# Reshaping a nanobody against the GfsR helix-turn-helix domain

The surface covered by this nanobody was mostly helical, with a patch of leucines beside a stretch of small and polar side chains. It belonged to the LuxR-type helix-turn-helix domain of GfsR, a probable transcriptional regulator from Streptomyces halstedii. All structures and changes in binding described here were predicted by computation, and none was confirmed by measurement.

Target sequence: DSSPSLALSPQEREIMTRLASGLSVREIAVEMRLAEKTVRNYLSHIYGKLGVRSRSQALLRWLGHP

Starting nanobody: QVQLVESGGGLVQAGGSLRLSCTASGYTSRIIVTAWYRQAPGKERELVAAILTYGITLYADSVKGRFTISRDNTKNTVSLQMDSLKPEDTAVYYCNAKLLNLRDNSIRDFWGQGTQVTVSS

Structure prediction before any mutation:
């Protein structure tokens, strides 16, 4: 089987890059000029795409596909 | 350009320990993740551990509780302490750095040459 597609949108990839840089949801929201609720909604969608339920799992999945 | 040099690999008996080191040089100011990957013969390269900005650490399930990743910013060195080693840990271990390009928000990967770890029973 092919690896799950990490077909993250450009915005979703920007969020993941910031998570990997160590930023909190609040810090991501400030940097991207978004509401915190909007960032949490993006994260929920990213987690669904990656098949995960947490930040740590999301980061592991994202890093596991170099 | 970033160059990564791994050291600390070798042969050890099962149950033993090794400490790998990865020293970065060159343009290191934008490294956001330093990680260790490993690849055994005939297998895909897999993530072992990563250390992110501000010291957040992540581990593959297979090494949790046995391996510890740490960073010394004064030496631009990331280390992997490997305890309770098993034959299944035998692999070439590669250091990886991910650098953020601020102009387009892309990630560049840099890789070391790898260091062999062999765990005998």
């Amino acid at each position: 089987d092919s690896s799950p597609s990490l077909a993250l949108s450009p915005q979703e990839r920007e969020i993941m890059t910031r998570l990997a840089s160590g930023l909190s949801v609040r810090e991501i929201a400030v940097e991207m000029r978004l509401a915190e609720k909007t960032v949490r909604n993006y994260l929920s969608h990213i987690y669904g795409k990656l098949g995960v339920r947490s930040r740590s799992q999301a980061l592991l999945r994202w890093l596991g596909h170099p | 350009q970033v160059q990564l040099v791994e050291s600390g690999g070798g042969l050890v008996q099962a149950g033993g320990s090794l400490r790998l080191s990865c020293t970065a040089s060159g343009y290191t100011s934008r490294i956001i993740v330093t990680a260790w990957y490993r690849q055994a013969p005939g297998k895909e390269r897999e993530l072992v551990a990563a250390i992110l900005t501000y010291g957040i650490t992540l581990y593959a399930d297979s090494v949790k509780g046995r391996f510890t990743i740490s960073r010394d910013n004064t030496k631009n060195t990331v280390s992997l302490q490997m305890d309770s080693l098993k034959p299944e840990d035998t692999a070439v271990y590669y250091c990886n750095a991910k650098l953020l390009n601020l102009r387009d928000n892309s990630i560049r990967d840099f890789w070391g040459q790898g260091t062999q770890v062999t765990v005998s029973s």

Residues are numbered sequentially along each chain, not by an antibody scheme. At the outset, the binder's CDR2 loop lay over target Ser21, Gly22, Ser56, Leu59 and Leu60. CDR1 touched target Ser21 and Leu63, CDR3 reached Thr17, Trp62 and Leu63, and the framework met Leu63 and Pro66. Each step made one or more replacements in the best design so far, called the parent, and was compared with it.

## CDR2 and the leucine patch

Following Leu52Glu, the binder was predicted to hold the target less tightly. In the parent, this CDR2 leucine rested against target Leu59, whereas the variant could not be placed reliably on the target. A carboxylate gives up favorable contact with water when it approaches a leucine, which may explain the loss.

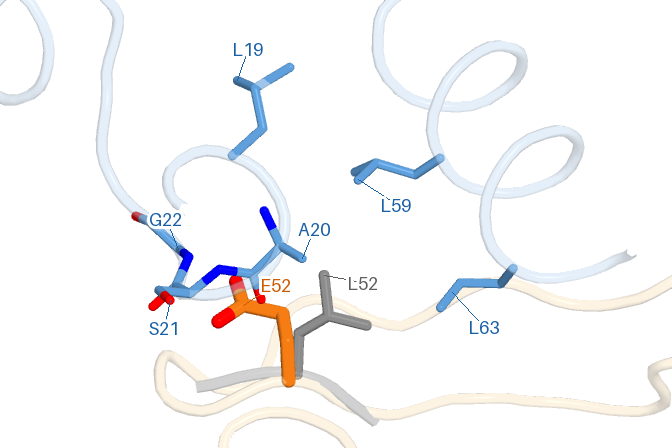
Leu52Glu is overlaid on the parent's pose near target Ala20, Leu59 and Leu63, with the old side chain gray, the new one orange and target residues blue. Only one of the repeated predictions is pictured each time, with dashes for its possible hydrogen bonds; only those that persist from model to model count as bonds in the text.

Applied to the parent, Val33Leu + Leu52Thr disfavored binding in the prediction. Binder Val33 in CDR1 had touched target Leu63, and binder Leu52 the neighboring Leu59. No dependable arrangement emerged afterward. One side chain grew while the other became shorter and more polar, and either could have spoiled the fit.

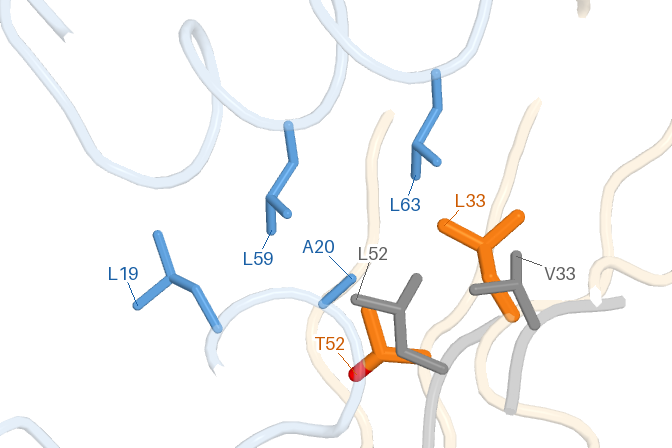
Val33Leu + Leu52Thr is shown with target Leu19, Ala20, Leu59 and Leu63.

With Leu52Arg + Lys98Ser + Asn105Asp, the modelled binder appeared to bind less tightly. Its position became uncertain, leaving the new contacts unknown. In CDR3, Lys98 had lain against target Leu63, while Asn105 only grazed target Glu14, Thr17 and Arg18. Serine lacks lysine's long carbon chain, and arginine brought a charge to the position facing target Leu59, so several causes were plausible.

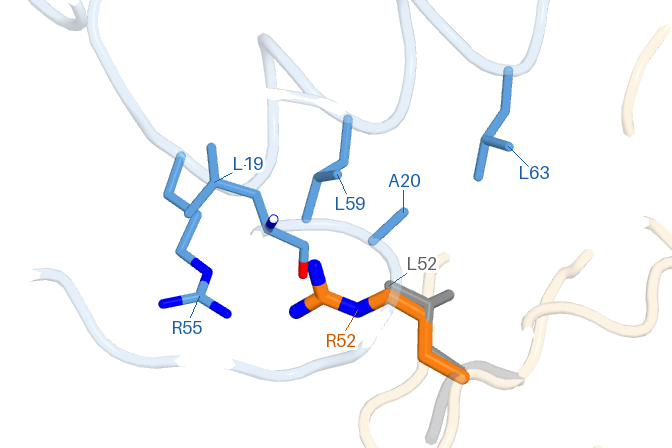
Leu52Arg is overlaid on the parent's pose near target Ala20, Arg55, Leu59 and Leu63.

Carrying Leu58Arg, the binder was expected to attach less firmly. Leu58 in CDR2 had nestled among target Ser56, Leu59 and Leu60, and the arginine variant found no convincing pose. A long, charged side chain was probably a poor match for this largely nonpolar spot.

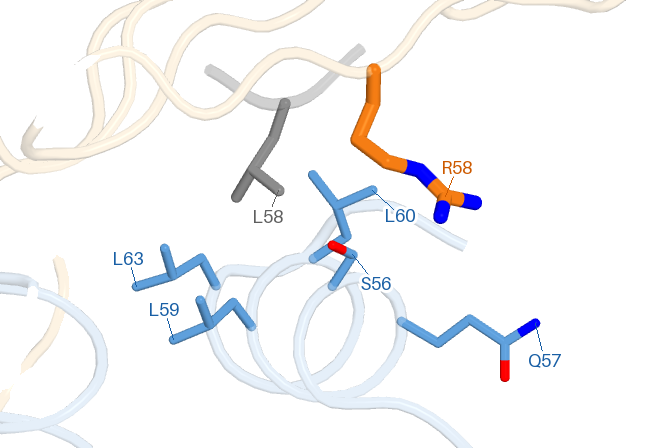
Leu58Arg is shown with target Ser56, Gln57, Leu59, Leu60 and Leu63.

When Ile32Met + Leu58Phe + Ile107Met was made, predicted binding was poorer. Binder Ile32 in CDR1 had contacted target Ser21, Leu58 the leucine patch, and Ile107 in CDR3 target Thr17 and Trp62. The variant's placement was unresolved. All the new side chains were nonpolar, which suggested that shape mattered too. The starting design remained the parent.

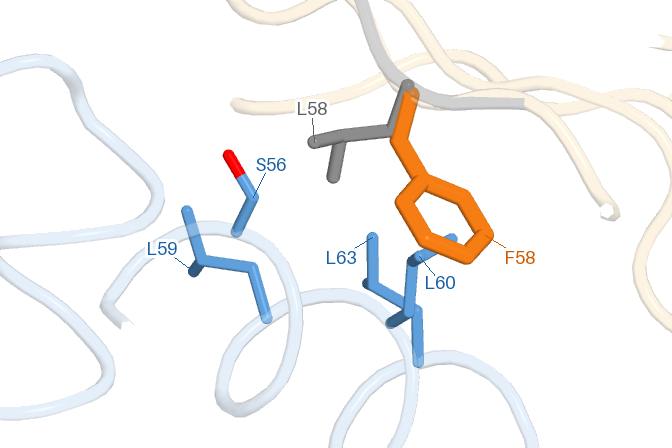
Leu58Phe is overlaid on the parent's pose beside target Ser56, Leu59, Leu60 and Leu63.

## CDR3 and the helix around target Thr17

Following Asn105Ile, the binder was predicted to hold the target more tightly. Asparagine had only brushed target Glu14, Thr17 and Arg18, whereas isoleucine packed against all of them. These residues are polar at their tips but have carbon-rich portions, which the isoleucine probably covered. Elsewhere, binder Ile32 gained contact with target Ala20, while binder Thr53 lost its packing and backbone hydrogen bond with target Ser21. This variant became the parent.

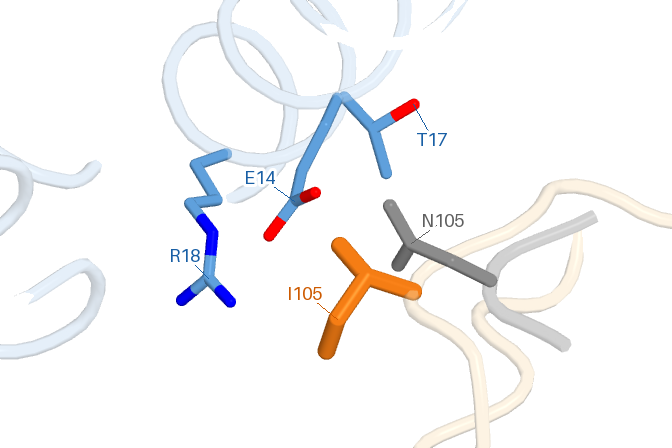
Asn105Ile is shown with target Glu14, Thr17 and Arg18.

## CDR2 and its neighboring loops

Applied to the new parent, Thr53Glu + Leu58Met strongly disfavored predicted binding. Binder Thr53 now only skimmed target Ser21, while Leu58 still sat among target Ser56, Leu59 and Leu60. The variant had no trustworthy pose. Either the added charge or the exchange of branched leucine for flexible methionine could have been responsible.

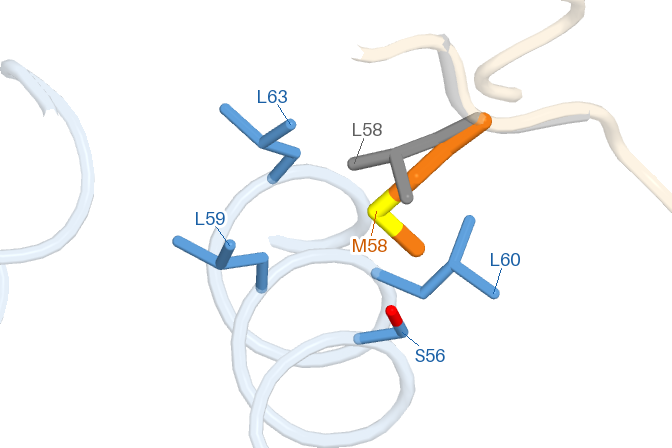
Leu58Met is overlaid on the parent's pose beside target Ser56, Leu59, Leu60 and Leu63.

With Ala50Glu + Leu52Arg, the modelled binder appeared to bind much less tightly. In this parent, Ala50 in CDR2 lightly touched target Leu63, and Leu52 leaned on target Ala20. The new contacts could not be established, but large, charged side chains may have been hard to accommodate against these nonpolar partners.

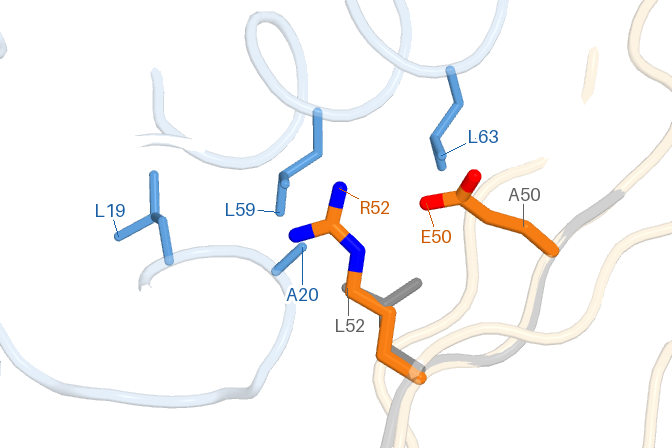
Ala50Glu + Leu52Arg is overlaid on the parent's pose near target Leu19, Ala20, Leu59 and Leu63.

Carrying Leu58Phe + Tyr59Asp, the binder was expected to attach less firmly. Binder Leu58 had been well seated on the leucine patch, while its CDR2 neighbor Tyr59 scarcely reached target Leu60. The variant did not settle convincingly. A rigid ring at the closer position was a plausible cause, though the aspartate's effect could not be separated here.

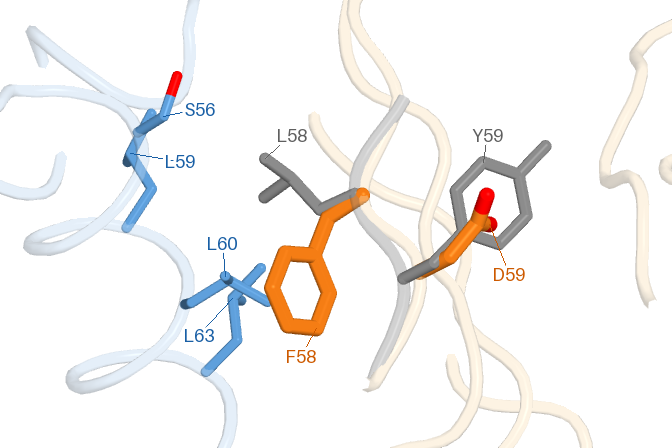
Leu58Phe + Tyr59Asp is overlaid on the parent's pose near target Ser56, Leu59, Leu60 and Leu63.

When Leu52Glu + Ile107Val was made, predicted binding was far poorer. Binder Leu52 had contacted target Ala20, and Ile107 target Thr17, but no reliable pose followed. The result agreed with the earlier loss from glutamate alone, although shortening the CDR3 side chain may also have contributed.

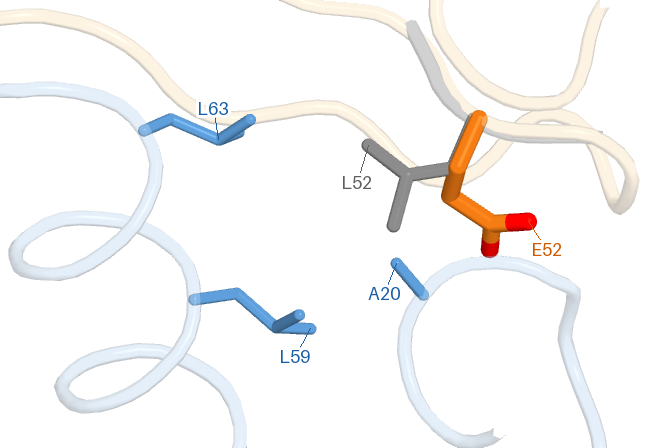
Leu52Glu is overlaid on the parent's pose beside target Ala20, Leu59 and Leu63.

Following Leu52Ile + Leu58Pro + Tyr59Phe, the binder was predicted to hold the target less tightly. These positions had faced target Ala20, the leucine patch and, distantly, target Leu60, and the variant's contacts were uncertain. Proline restricts the backbone and has less reach than leucine, making it a reasonable suspect, though it was not tested alone.

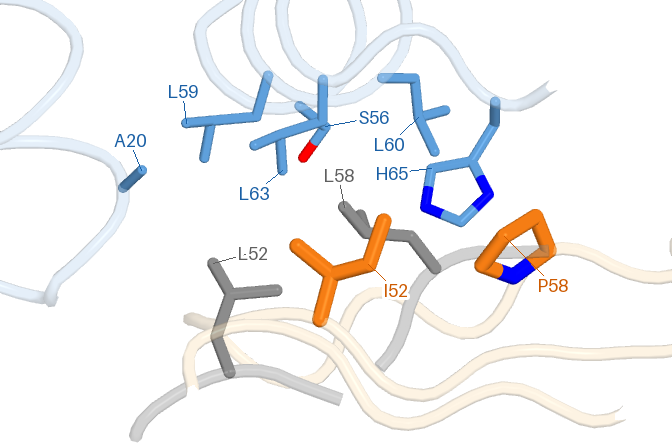
Leu52Ile + Leu58Pro is shown with target Ala20, Ser56, Leu59, Leu60 and Leu63.

Applied to the parent, Val33Leu + Tyr54Gln disfavored binding in the prediction. Binder Val33 had met target Leu63, and the CDR2 residue Tyr54 had covered target Ser21 and Gly22. The variant could not be positioned with confidence. Crowding by the leucine and loss of the aromatic ring were both possible explanations.

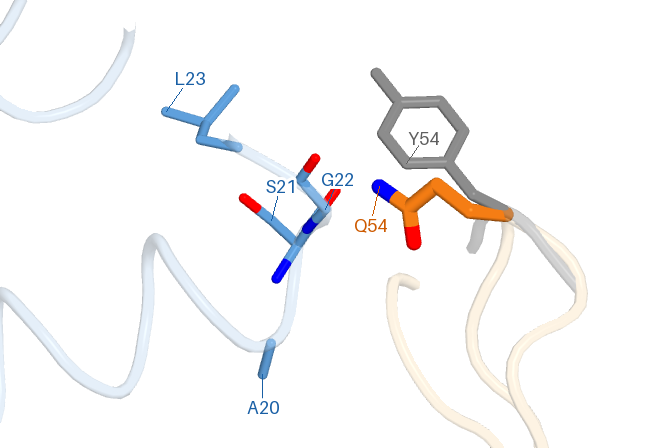
Tyr54Gln is overlaid on the parent's pose near target Ala20, Ser21, Gly22 and Leu23.

With Leu58Phe alone, the modelled binder appeared to bind much less tightly. The leucine's fit among target Ser56, Leu59 and Leu60 gave way to an undetermined pose. Since phenylalanine is also hydrophobic, its bulk and flat shape were the likely problem. The contacts did not explain why the loss had been milder alongside Tyr59Asp. The Asn105Ile design remained the parent.

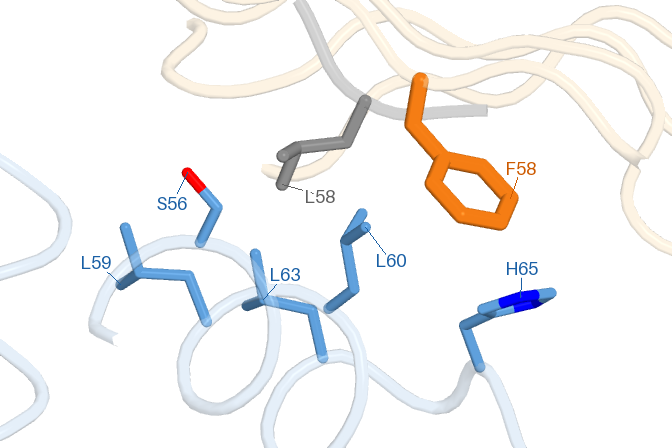
Leu58Phe is shown with target Ser56, Leu59, Leu60, Leu63 and His65.

## The loops facing target Thr17 to Ser21

Carrying Ser106Thr + Ile107Leu, the binder was expected to attach more firmly. Position 106 in CDR3 made no lasting target contact with either side chain. At position 107, isoleucine had touched target Thr17, whereas leucine also reached target Trp62. Leucine branches farther from the backbone, which may have suited this site, though the threonine could have helped indirectly. Both replacements were carried forward.

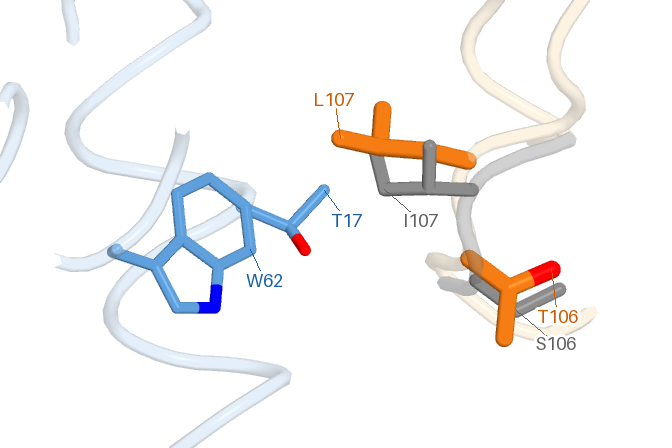
Ser106Thr + Ile107Leu is shown with target Thr17 and Trp62.

When Leu52Gln was made, predicted binding was far poorer. The leucine had packed against target Ala20 and Leu59. Glutamine still touched Ala20 and formed hydrogen bonds to the target backbone at Leu19 and Ala20, but no longer packed on Leu59. Binder Ile32, Val33 and Leu58 also lost their contacts with target Ala20, Leu63 and Leu60, respectively. The new bonds apparently did not repay the lost packing, and the parent was kept.

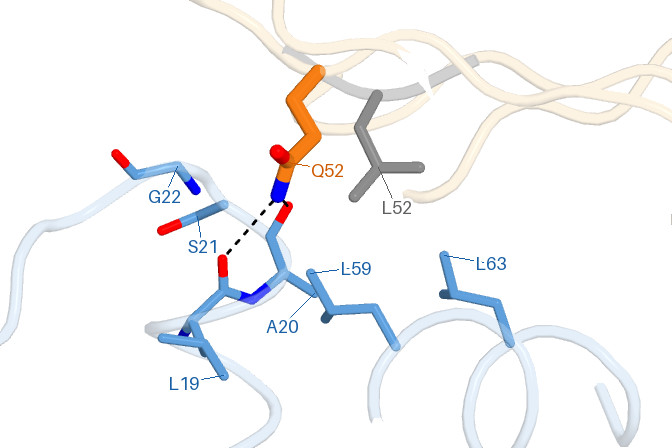
Leu52Gln is shown with target Leu19, Ala20, Ser21, Leu59 and Leu63.

Following Ile32Val + Leu52Gln, the binder was predicted to hold the target more tightly. Glutamine again traded leucine's packing for hydrogen bonds to the backbone of target Leu19 and Ala20. Binder Val32 touched only target Ser21, where isoleucine had also reached Ala20. Binder Val33 lost contact with target Leu63, and binder Leu107 with target Trp62.

Only the valine distinguished this variant from the previous step's, so the glutamine's value depended on position 32. The smaller side chain may have let the amide settle without strain, although the contacts alone did not explain the reversal. The pair passed into the new parent.

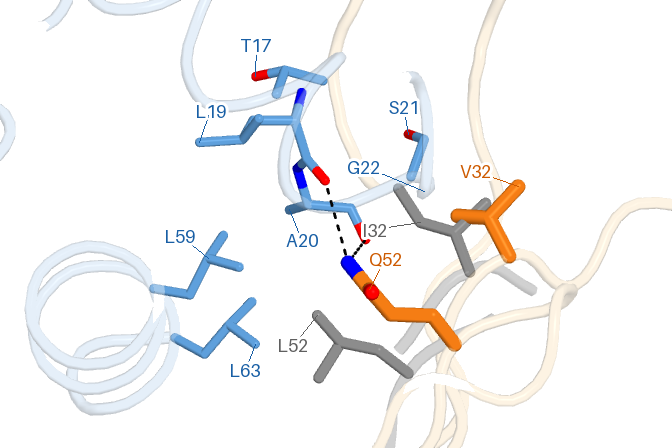
Ile32Val + Leu52Gln is shown with target Leu19, Ala20, Ser21, Gly22 and Leu59.

Applied to this parent, Ile105Tyr + Asp109Tyr strongly disfavored predicted binding. Binder Ile105 had fitted against target Glu14, Thr17 and Arg18, while Asp109 in CDR3 only grazed target Pro66. No credible pose was found for the variant. Either of the bulky rings could have disturbed the seating of the loop.

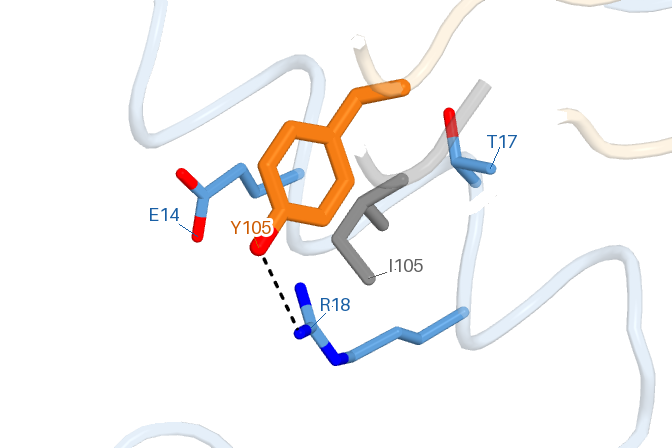
Ile105Tyr is shown with target Glu14, Thr17 and Arg18.

With Leu107Ile, the modelled binder appeared to bind much less tightly. The leucine had rested on target Thr17, and restoring isoleucine left the binder without a secure placement. The two are isomers, so branching probably mattered, at least in this background. Because binder Thr106 stayed in place, this step supported the leucine's own contribution, and the parent was retained.

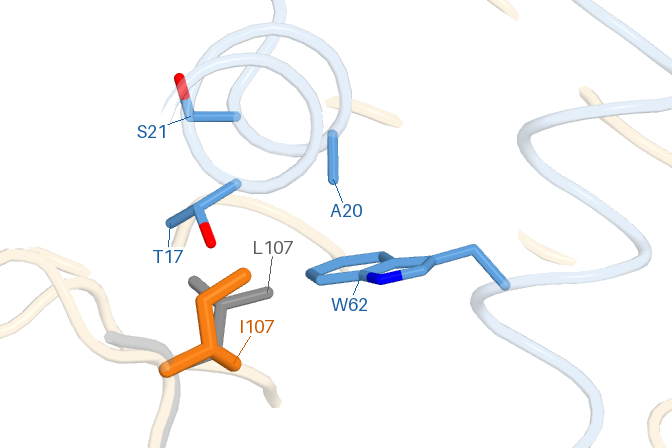
Leu107Ile is shown with target Thr17, Ala20, Ser21 and Trp62.

## The outer edges of CDR2 and CDR3

Carrying Tyr54Gly + Ile56Glu + Leu102Arg, the binder was expected to attach more firmly. In CDR3, Leu102 had made no steady contact, whereas arginine formed a salt bridge with target Glu31. In CDR2, Tyr54 had by now only skimmed target Gly22, so glycine gave up little. Binder Glu56, like the isoleucine before it, stayed at the fringe of target Arg55, and binder Gln52 gained a hydrogen bond to that arginine. Better charge matching was a plausible explanation, but no single replacement could be credited. All were kept.

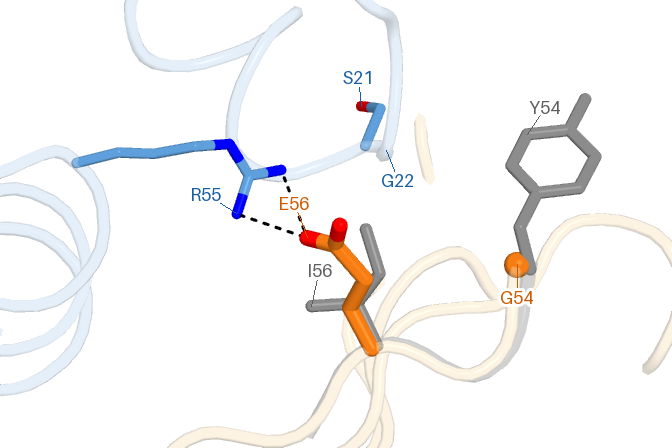
Tyr54Gly + Ile56Glu is shown with target Ser21, Gly22 and Arg55.

## The assembled interface

That variant was the best design overall. It had a confidently modelled interface and was predicted to bind far better than the start, carrying Ile32Val + Leu52Gln + Tyr54Gly + Ile56Glu + Leu102Arg + Asn105Ile + Ser106Thr + Ile107Leu.

Final nanobody: QVQLVESGGGLVQAGGSLRLSCTASGYTSRIVVTAWYRQAPGKERELVAAIQTGGETLYADSVKGRFTISRDNTKNTVSLQMDSLKPEDTAVYYCNAKLLNRRDITLRDFWGQGTQVTVSS

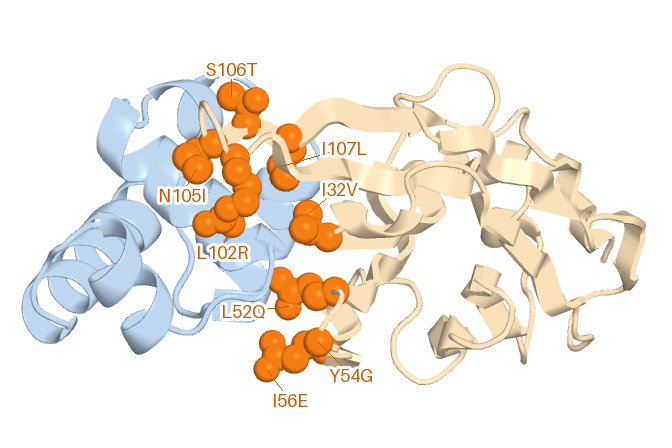
The whole final complex is shown with the target pale blue, the binder pale orange and the side chains that differ from the start as orange spheres.

The predictions favored branched, nonpolar side chains of particular shapes: binder Leu58 against target Ser56 and Leu59, Ile105 across target Glu14, Thr17 and Arg18, and Leu107 on target Thr17. Unchanged binder residues completed this footprint. Leu47 met target Leu60 and Leu63, Lys98 lay on Leu63, Tyr37 and Trp111 packed against Pro66, and Tyr37 hydrogen-bonded to the backbone of Leu63.

Polar groups were favored where they had specific partners. Binder Gln52 bonded to target Arg55 and the backbone of Leu19 and Ala20, but helped only with the smaller Val32, which rested on target Ser21. Binder Arg102 paired with target Glu31, although its benefit was seen only in combination.

The predictions argued against a charge at binder position 52, glutamine there alongside Ile32, and a return to isoleucine at 107. Every variant that enlarged Val33 or replaced Leu58 also fared worse, with arginine and phenylalanine at 58 each disfavored on its own.